Substitutions in a minibinder against a grapevine phosphotransfer protein

The target was the histidine-containing phosphotransfer protein of Vitis vinifera.

Target sequence: MPSLFFWQGILDNQFGIVHSLKEYNSPFFLAEMIPMFSQNVQTILRDLTRTLEKEPVNYYDLEEYCIKLKGCTSSIGARRMALACVTLRQAVDNKNKDGCDSALNGMRHEYQNLQSSLDIILELERRIVSHQA

Starting binder sequence: RRERRRRVDEVIDLFRRQGALNNPAALLLAIGYTLGDPELNFNFIYDFLKSQGLSPDGDPNAPPPSDEQLDAFREAPLAAVDR

This is the structural model for those sequences.
């Protein structure tokens, strides 16, 4: 388990459970899973952005996207992303557009951090598979 | 078909051993990744859990799913893959 990312709070124990799925699938499991996860997150982030650009803002749609993003990120163990979803949800509940914009910017920053961490994990996995071949 | 069901059962067994069955969104997402179908995404999971009266956010204090709920968690992704 990549303990460095647990120290930084980027990933939690749920990532360990998802990571162990490779034992029942293939050594390429993470390389297949991570792009699927990233596509899900990017789609929801685009939906959040588009909804905040509308006049007036539909806060019911924002609430739905927040729930989906928190579910998606927490399910893979993306701890900081899931916490960023809580911050965004608070701004949505208060119907505070400036708060939503600020929270969404913070979430994009955390997503960049998560992607960098996942890229490192994939590189380490690729090196391990290469040595075993 | 039979191969897919066996793999789904292995995921459920893993989550049971890890004490993680009280997080149905995570279980369903793990099933989706194991089946490798991009349509088993969080829109599918959100709609399915709502149809079951369950919260997509999860509740860490929720009891483990009943046998009937586990059957639904198994069969809905398998049916979606077969469409």
């Amino acid at each position: 388990m990549p303990s460095l990312f647990f120290w930084q709070g980027i990933l939690d124990n749920q990532f360990g459970i998802v990571h162990s799925l490779k034992e029942y699938n293939s050594p390429f499991f993470l390389a297949e899973m991570i792009p699927m996860f990233s596509q899900n997150v990017q789609t929801i982030l685009r939906d959040l952005t588009r909804t905040l650009e509308k006049e007036p803002v539909n806060y019911y749609d924002l609430e739905e996207y927040c729930i989906k993003l928190k579910g998606c990120t927490s399910s893979i163990g993306a701890r900081r992303m899931a916490l960023a979803c809580v911050t965004l949800r608070q701004a949505v509940d208060n119907k505070n557009k400036d708060g939503c914009d600020s929270a969404l910017n913070g979430m994009r920053h955390e997503y960049q951090n998560l992607q960098s961490s996942l890229d490192i994990i994939l590189e380490l996995e690729r090196r391990i598979v290469s040595h075993q071949a | 078909r039979r191969e897919r069901r066996r793999r789904v059962d292995e995921v459920i067994d893993l989550f049971r051993r890890q004490g993680a069955l009280n997080n149905p969104a995570a279980l369903l997402l793990a099933i989706g990744y194991t089946l490798g179908d991009p349509e088993l995404n969080f829109n599918f999971i959100y709609d399915f859990l709502k149809s079951q009266g369950l919260s997509p956010d999860g509740d860490p204090n929720a009891p483990p799913p009943s046998d009937e709920q586990l059957d639904a968690f198994r069969e809905a992704p398998l049916a979606a893959v077969d469409r």

Binding was never measured, and every structure and outcome described here came from a prediction model.

Trial 1 made F15W+N41Q+F42E. Binder F15, in helix 1, touched target I17, and loop residue N41 grazed target N40. F42, in helix 3, lay against target K68, G71 and C72, with a backbone hydrogen bond to N40. Computed binding went down sharply. No reliable pose emerged, perhaps because a charge had replaced a well-packed ring.

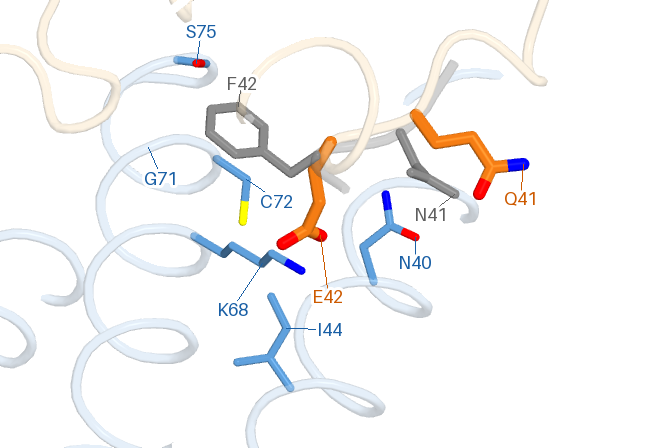
F42E and N41Q near target N40, K68, G71 and C72, with old side chains gray, new ones orange and target residues blue. Here and below, any dashes link polar atoms that lie close in one sampled model; a bond that most other predictions lack is treated as absent in the text.

Trial 2, P38I+F42H, changed the same ring and a loop proline that skimmed target M36. It ranked worse than the start. I38 found no lasting contact, while H42 hydrogen-bonded to target N40 and met T43, I44 and K68. Histidine may have been too polar to replace phenylalanine.

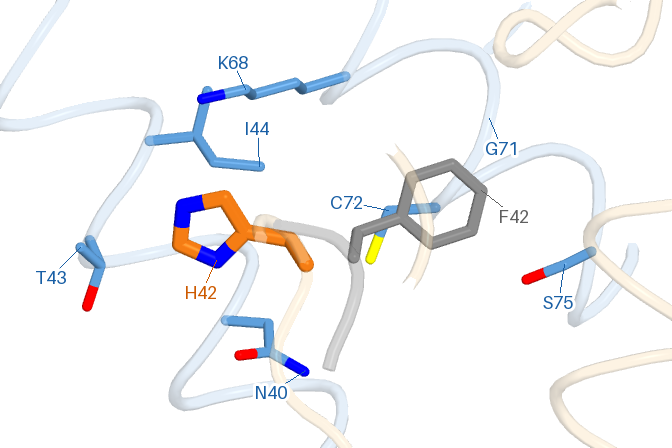
F42H beside target N40, T43, I44 and K68.

Trial 3 made F15Y+Y33F. Binder F15 touched target I17, and Y33, in helix 2, rested on target F29, M33 and M36. The calculation favored the pair, which became the current lead. Y15 kept its partner, and F33 added target V18 and F37. Shedding a hydroxyl plausibly suited this hydrophobic patch, though neither substitution was tested alone.

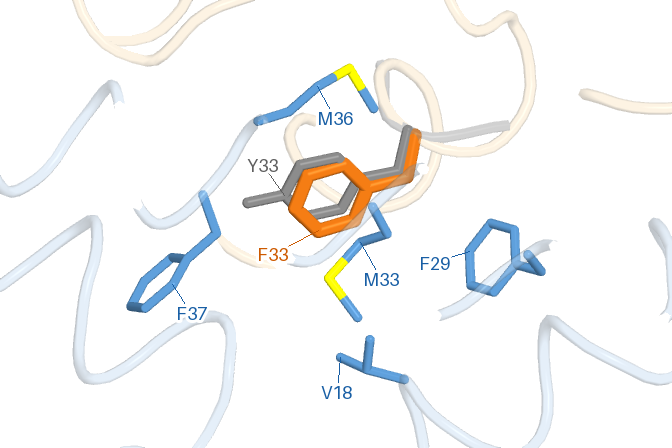
Y33F among target V18, F29, M33, M36 and F37.

Trial 4 added L29Y+F73I+V81A. Binder L29, in helix 2, touched target S75, while the two helix 4 residues had no stable target contacts. Computed binding went up greatly, and all three substitutions joined the current lead. Y29 spanned target G71, C72 and S75. Binder F33 gained target I76, and F42 traded target G71 for packing on N40 and T43, although backbone hydrogen bonds to N40 and S75 disappeared. Tyrosine may have covered the shallow surface around the glycine better, but helix 4 could have helped indirectly.

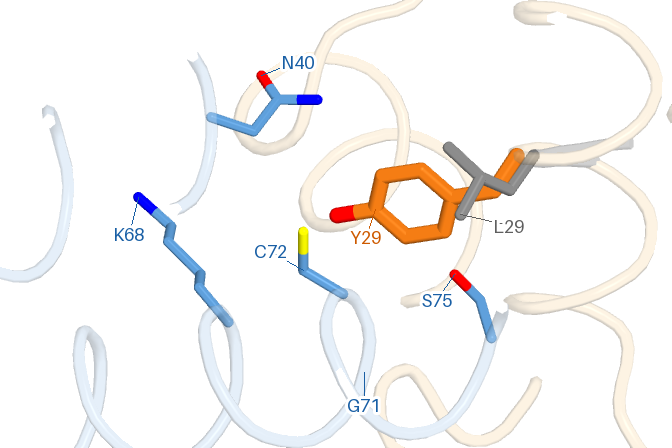
L29Y beside target G71, C72 and S75.

Trial 5 made Y15L+Y46R. In the current lead, Y15 touched target I17 and hydrogen-bonded to Q14, while Y46, in helix 3, lay across target E64, I67 and K68. The variant ranked far worse. The model could not place it confidently, possibly because both rings were gone and arginine brought positive charge near target K68.

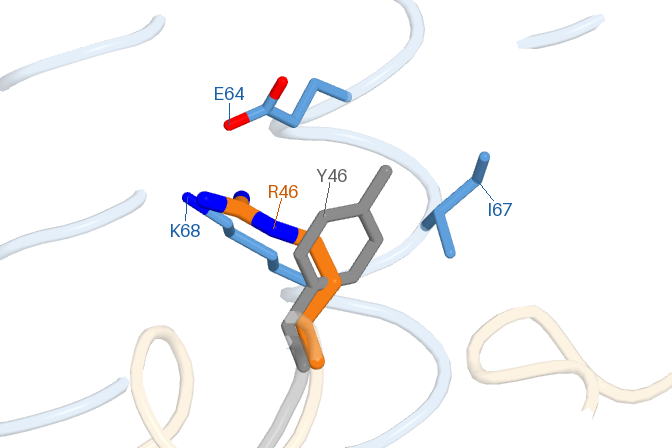
Y46R, overlaid on the earlier design's pose, near target E64, I67 and K68.

Trial 6 tested A26M+F42K. Binder A26, in helix 2, sat against target S75, and F42 against target N40, T43, I44 and K68. The calculation strongly disfavored the pair and gave no dependable complex. The new lysine may have repelled target K68, or methionine may have crowded the alanine's site.

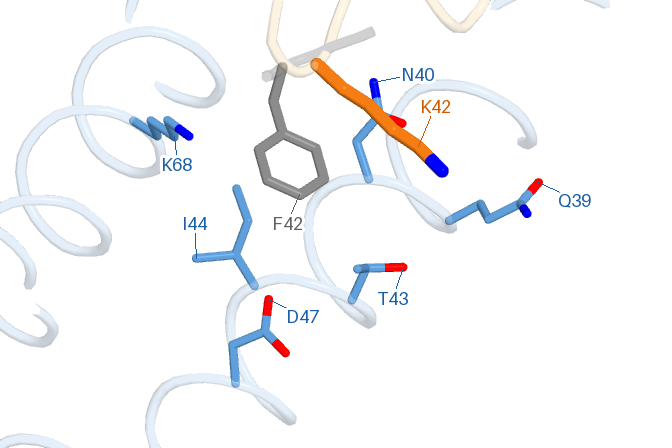
F42K near target N40, T43, I44 and K68.

Trial 7 made Q18W+F33V. Binder Q18, in helix 1, touched target I17, and F33 filled the patch of target F29, M33, M36, F37 and I76. This design was predicted to bind much worse. W18 added target G16, but V33 reached only target F29 and M33, suggesting that valine was too short.

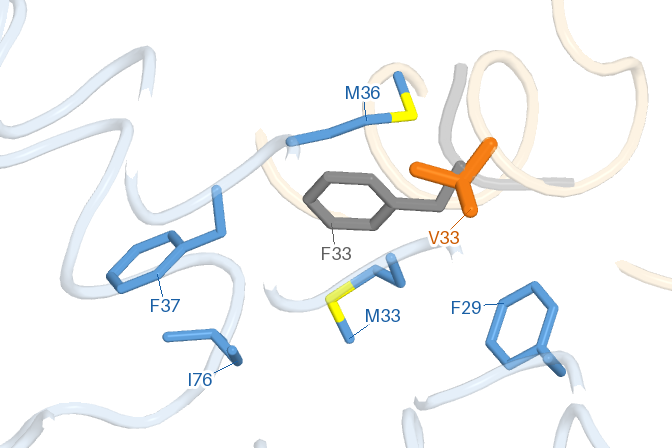
F33V with target F29, M33, M36, F37 and I76.

Trial 8 combined L14M+N23S+A26Y. Binder L14, in helix 1, met target L21 and Y24, loop residue N23 brushed target S74, and A26 touched target S75. Computed binding went down. M14 added target I17 and S20, and Y26 added target Q14 and S74, but S23 had no lasting partner. Binder Y15 lost its hydrogen bond to target Q14, and D57 its packing on target K70, losses that may have outweighed the gains.

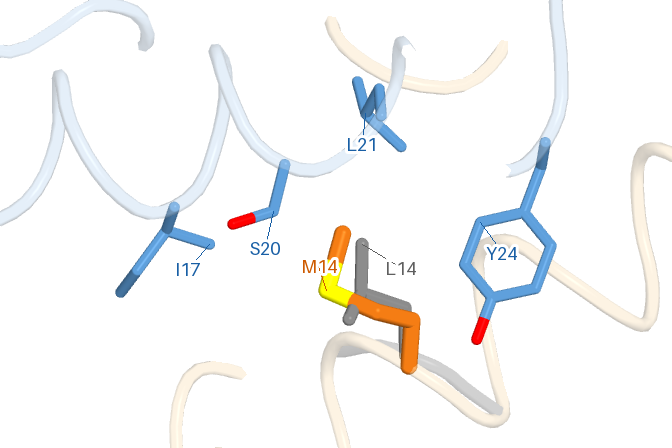
L14M beside target I17, S20, L21 and Y24.

Trial 9 made F33L+N43L+P56Y. Binder F33 occupied the hydrophobic patch, N43 in helix 3 hydrogen-bonded to target K68, and loop residue P56 touched target I67. By the model, the variant was far less likely to bind. Y56 added target K68 and G71, but L43 lost the hydrogen bond and L33 kept only target F29 and M33. Leucine, like valine, probably underfilled the patch.

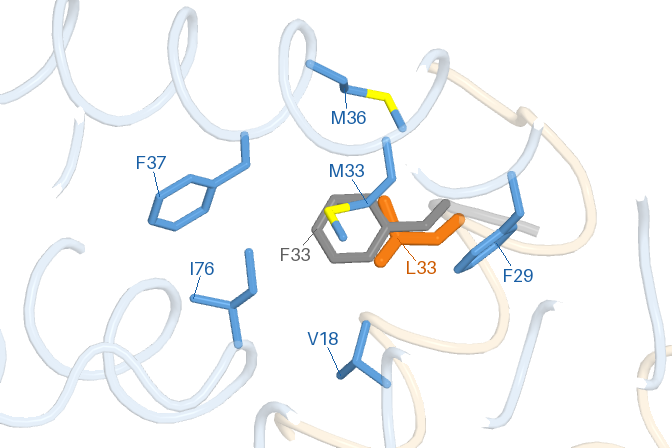
F33L with target F29, M33, M36, F37 and I76.

Trial 10, F33Y+Y46F, added a hydroxyl to the ring in the hydrophobic patch and removed one from the ring on target E64, I67 and K68. The ranking was essentially unchanged, and the current lead stayed. Both rings kept their partners, suggesting that the hydroxyls mattered little and cautioning against crediting Y33F alone for trial 3.

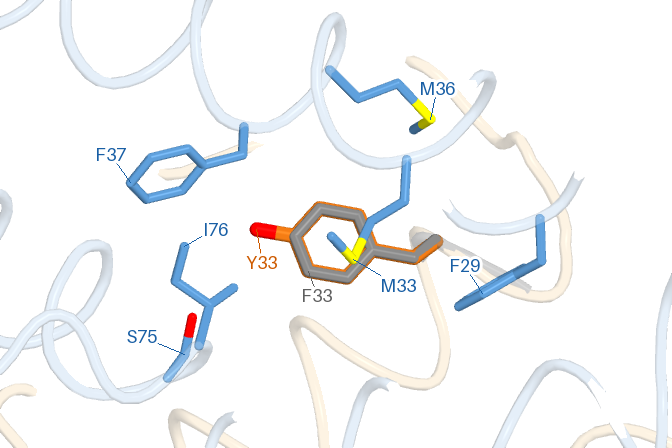
F33Y among target F29, M33, M36, F37 and I76.

Trial 11, Y29E+F33V+Y46M, replaced the binder rings facing target G71, the hydrophobic patch and target I67, respectively. Computed binding fell steeply. No convincing pose remained, probably because so much aromatic packing was removed at once.

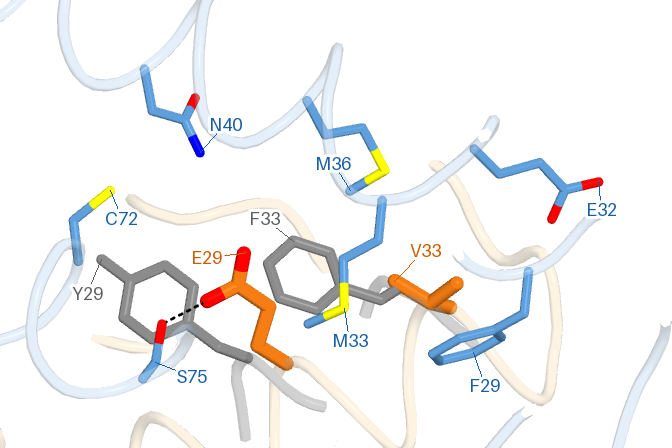
F33V and Y29E near target F29, M33, M36, C72 and S75.

Trial 12 made A30N+F33M+D57V. Binder A30, in helix 2, grazed target L21, and F33 filled the patch. Loop residue D57 touched target I67 and formed a salt bridge with K70. The design ranked far worse. N30 hydrogen-bonded to the backbone of target S75, but the new methionine missed target I76 and V57 lost the salt bridge. Either loss could have contributed.

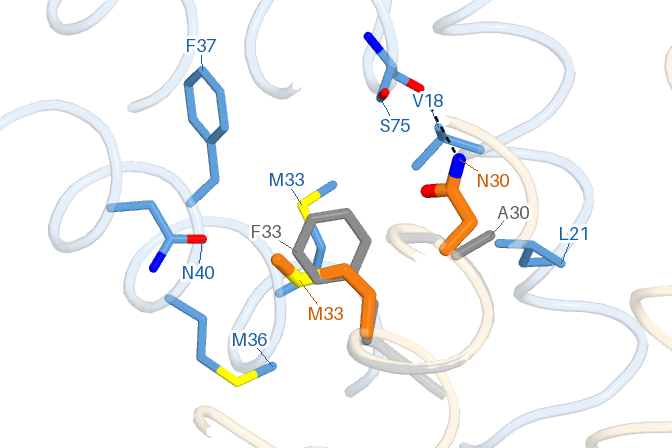
F33M and A30N near target L21, M33, M36, F37 and S75.

Trial 13 tested Y29Q+T34A in helix 2. Binder Y29 covered target G71, C72 and S75, while T34 lightly touched target L21, N25 and F29. The pair was disfavored by the calculation. Q29 hydrogen-bonded to the backbone of target C72 but packed only against S75, and A34 stayed peripheral. A polar bond apparently could not replace the ring's broad face.

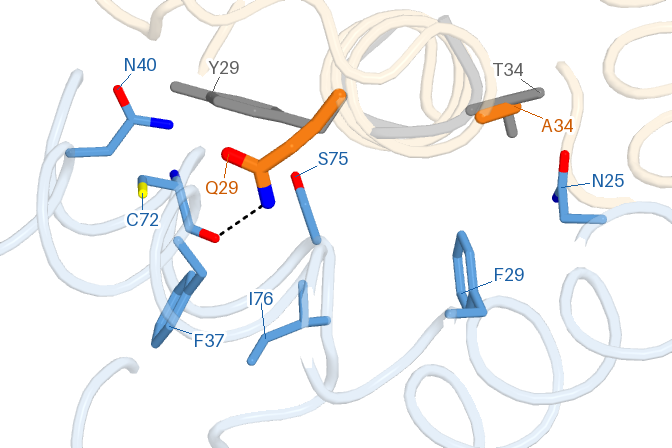
Y29Q and T34A near target N25, F29, C72 and S75.

Trial 14 made Y15F+F42W. Binder Y15 engaged target Q14 and I17, and F42 met target N40, T43, I44 and K68. Although both stayed aromatic, the variant was predicted to bind much worse. F15 lost the hydrogen bond to target Q14, W42 shifted onto target K68, G71 and C72, and binder Y29 left G71. The larger ring may have competed with Y29 for space.

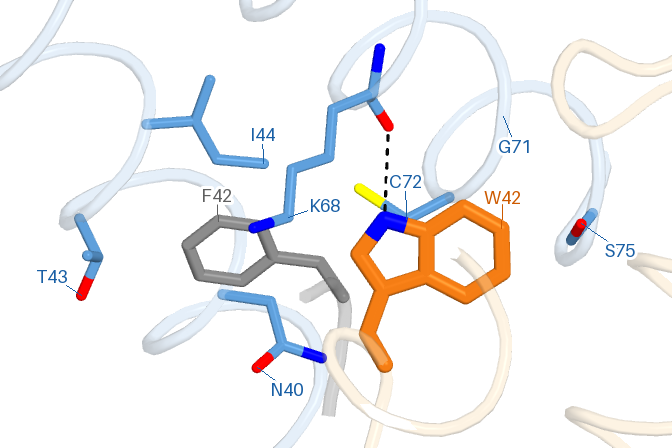
F42W beside target N40, I44, K68, G71 and C72.

Trial 15 combined Q18Y+G32W+N43Y. Binder Q18 touched target I17, G32 in helix 2 skimmed target M36, and N43 hydrogen-bonded to target K68. Computed binding went far down. Y18 kept its partner, and W32 found no stable one. Y43 hydrogen-bonded to target D47 and took over target T43 and I44 from binder F42, which suggests another competition between neighbors.

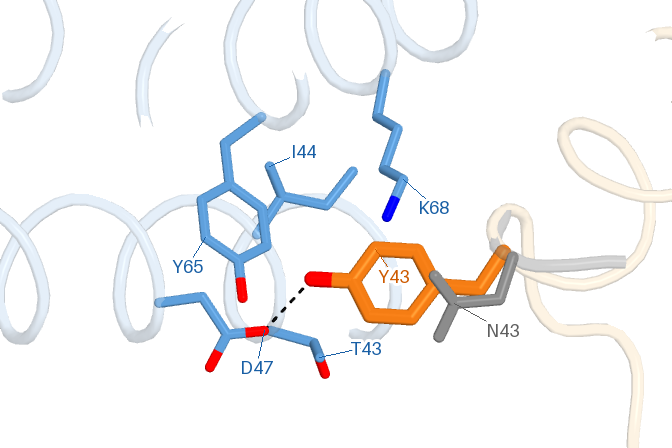
N43Y among target T43, I44, D47, Y65 and K68.

Trial 16, A26L+Y46L, replaced the alanine against target S75 and the tyrosine across target E64, I67 and K68. The model rated binding far less likely and produced no trustworthy pose. Extra bulk at binder position 26 or loss of the ring at 46 could have been responsible.

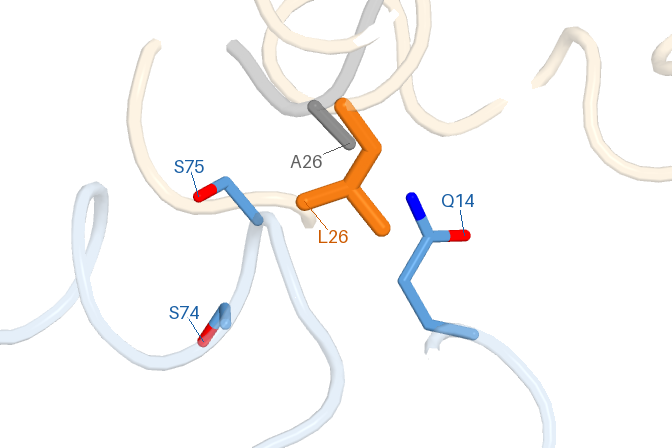
A26L near target Q14, S74 and S75.

Trial 17 made L14V+Y29E+D57S. Binder L14 met target L21 and Y24, Y29 covered target G71, C72 and S75, and D57 paired with target K70. The variant ranked far worse. V14 kept its partners, but E29 held only target S75, now with a hydrogen bond, and S57 could form no salt bridge. The missing ring and charge pair were the likely costs.

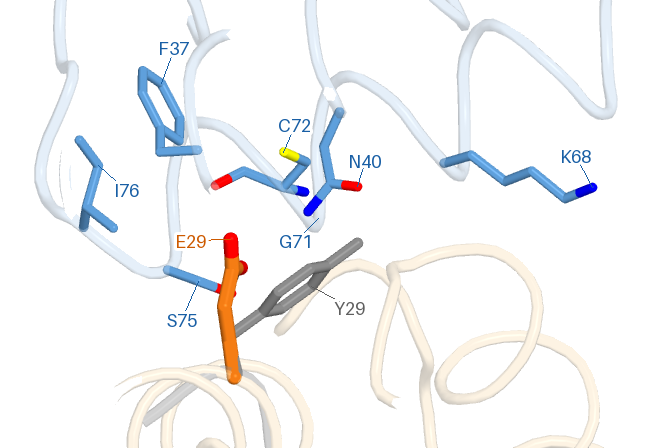
Y29E beside target G71, C72 and S75.

The best design overall came from trial 4. It carried F15Y+L29Y+Y33F+F73I+V81A and was predicted to bind far better than the start, with a confidently modelled interface.

Final binder sequence: RRERRRRVDEVIDLYRRQGALNNPAALLYAIGFTLGDPELNFNFIYDFLKSQGLSPDGDPNAPPPSDEQLDAIREAPLAAADR

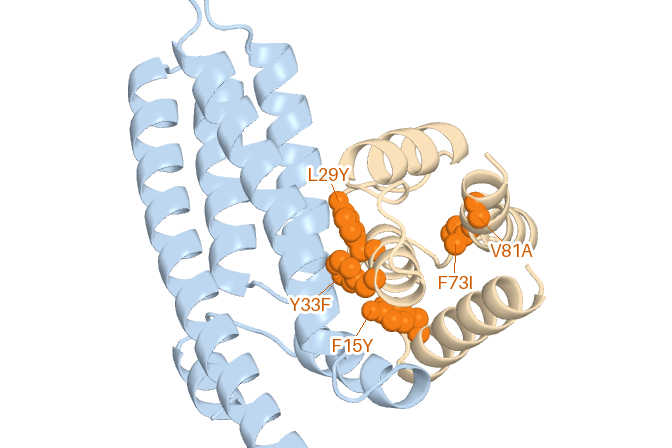
The final complex, with the target pale blue, the binder pale orange and side chains that differ from the start as orange spheres.

Against this target, the predictions favored an aromatic core on binder helices 2 and 3. It comprised tyrosine at 29 over target G71, C72 and S75, and phenylalanine at 42 against target N40, T43, I44 and K68. Either phenylalanine or tyrosine served at 33, in the hydrophobic patch, and at 46, across target E64, I67 and K68. Around this core, the preferred design kept L14 on target L21 and Y24, a small alanine at 26, and polar links from binder Y15, N43 and D57 to target Q14, K68 and K70, respectively.

The predictions disfavored designs that exchanged core rings for aliphatic, polar or charged side chains, put histidine or tryptophan at 42, enlarged 26, or gave up those polar links, even when new contacts appeared. Because substitutions always came in groups, these preferences are inferences, best supported at binder positions 29, 33 and 42, where several replacements pointed the same way.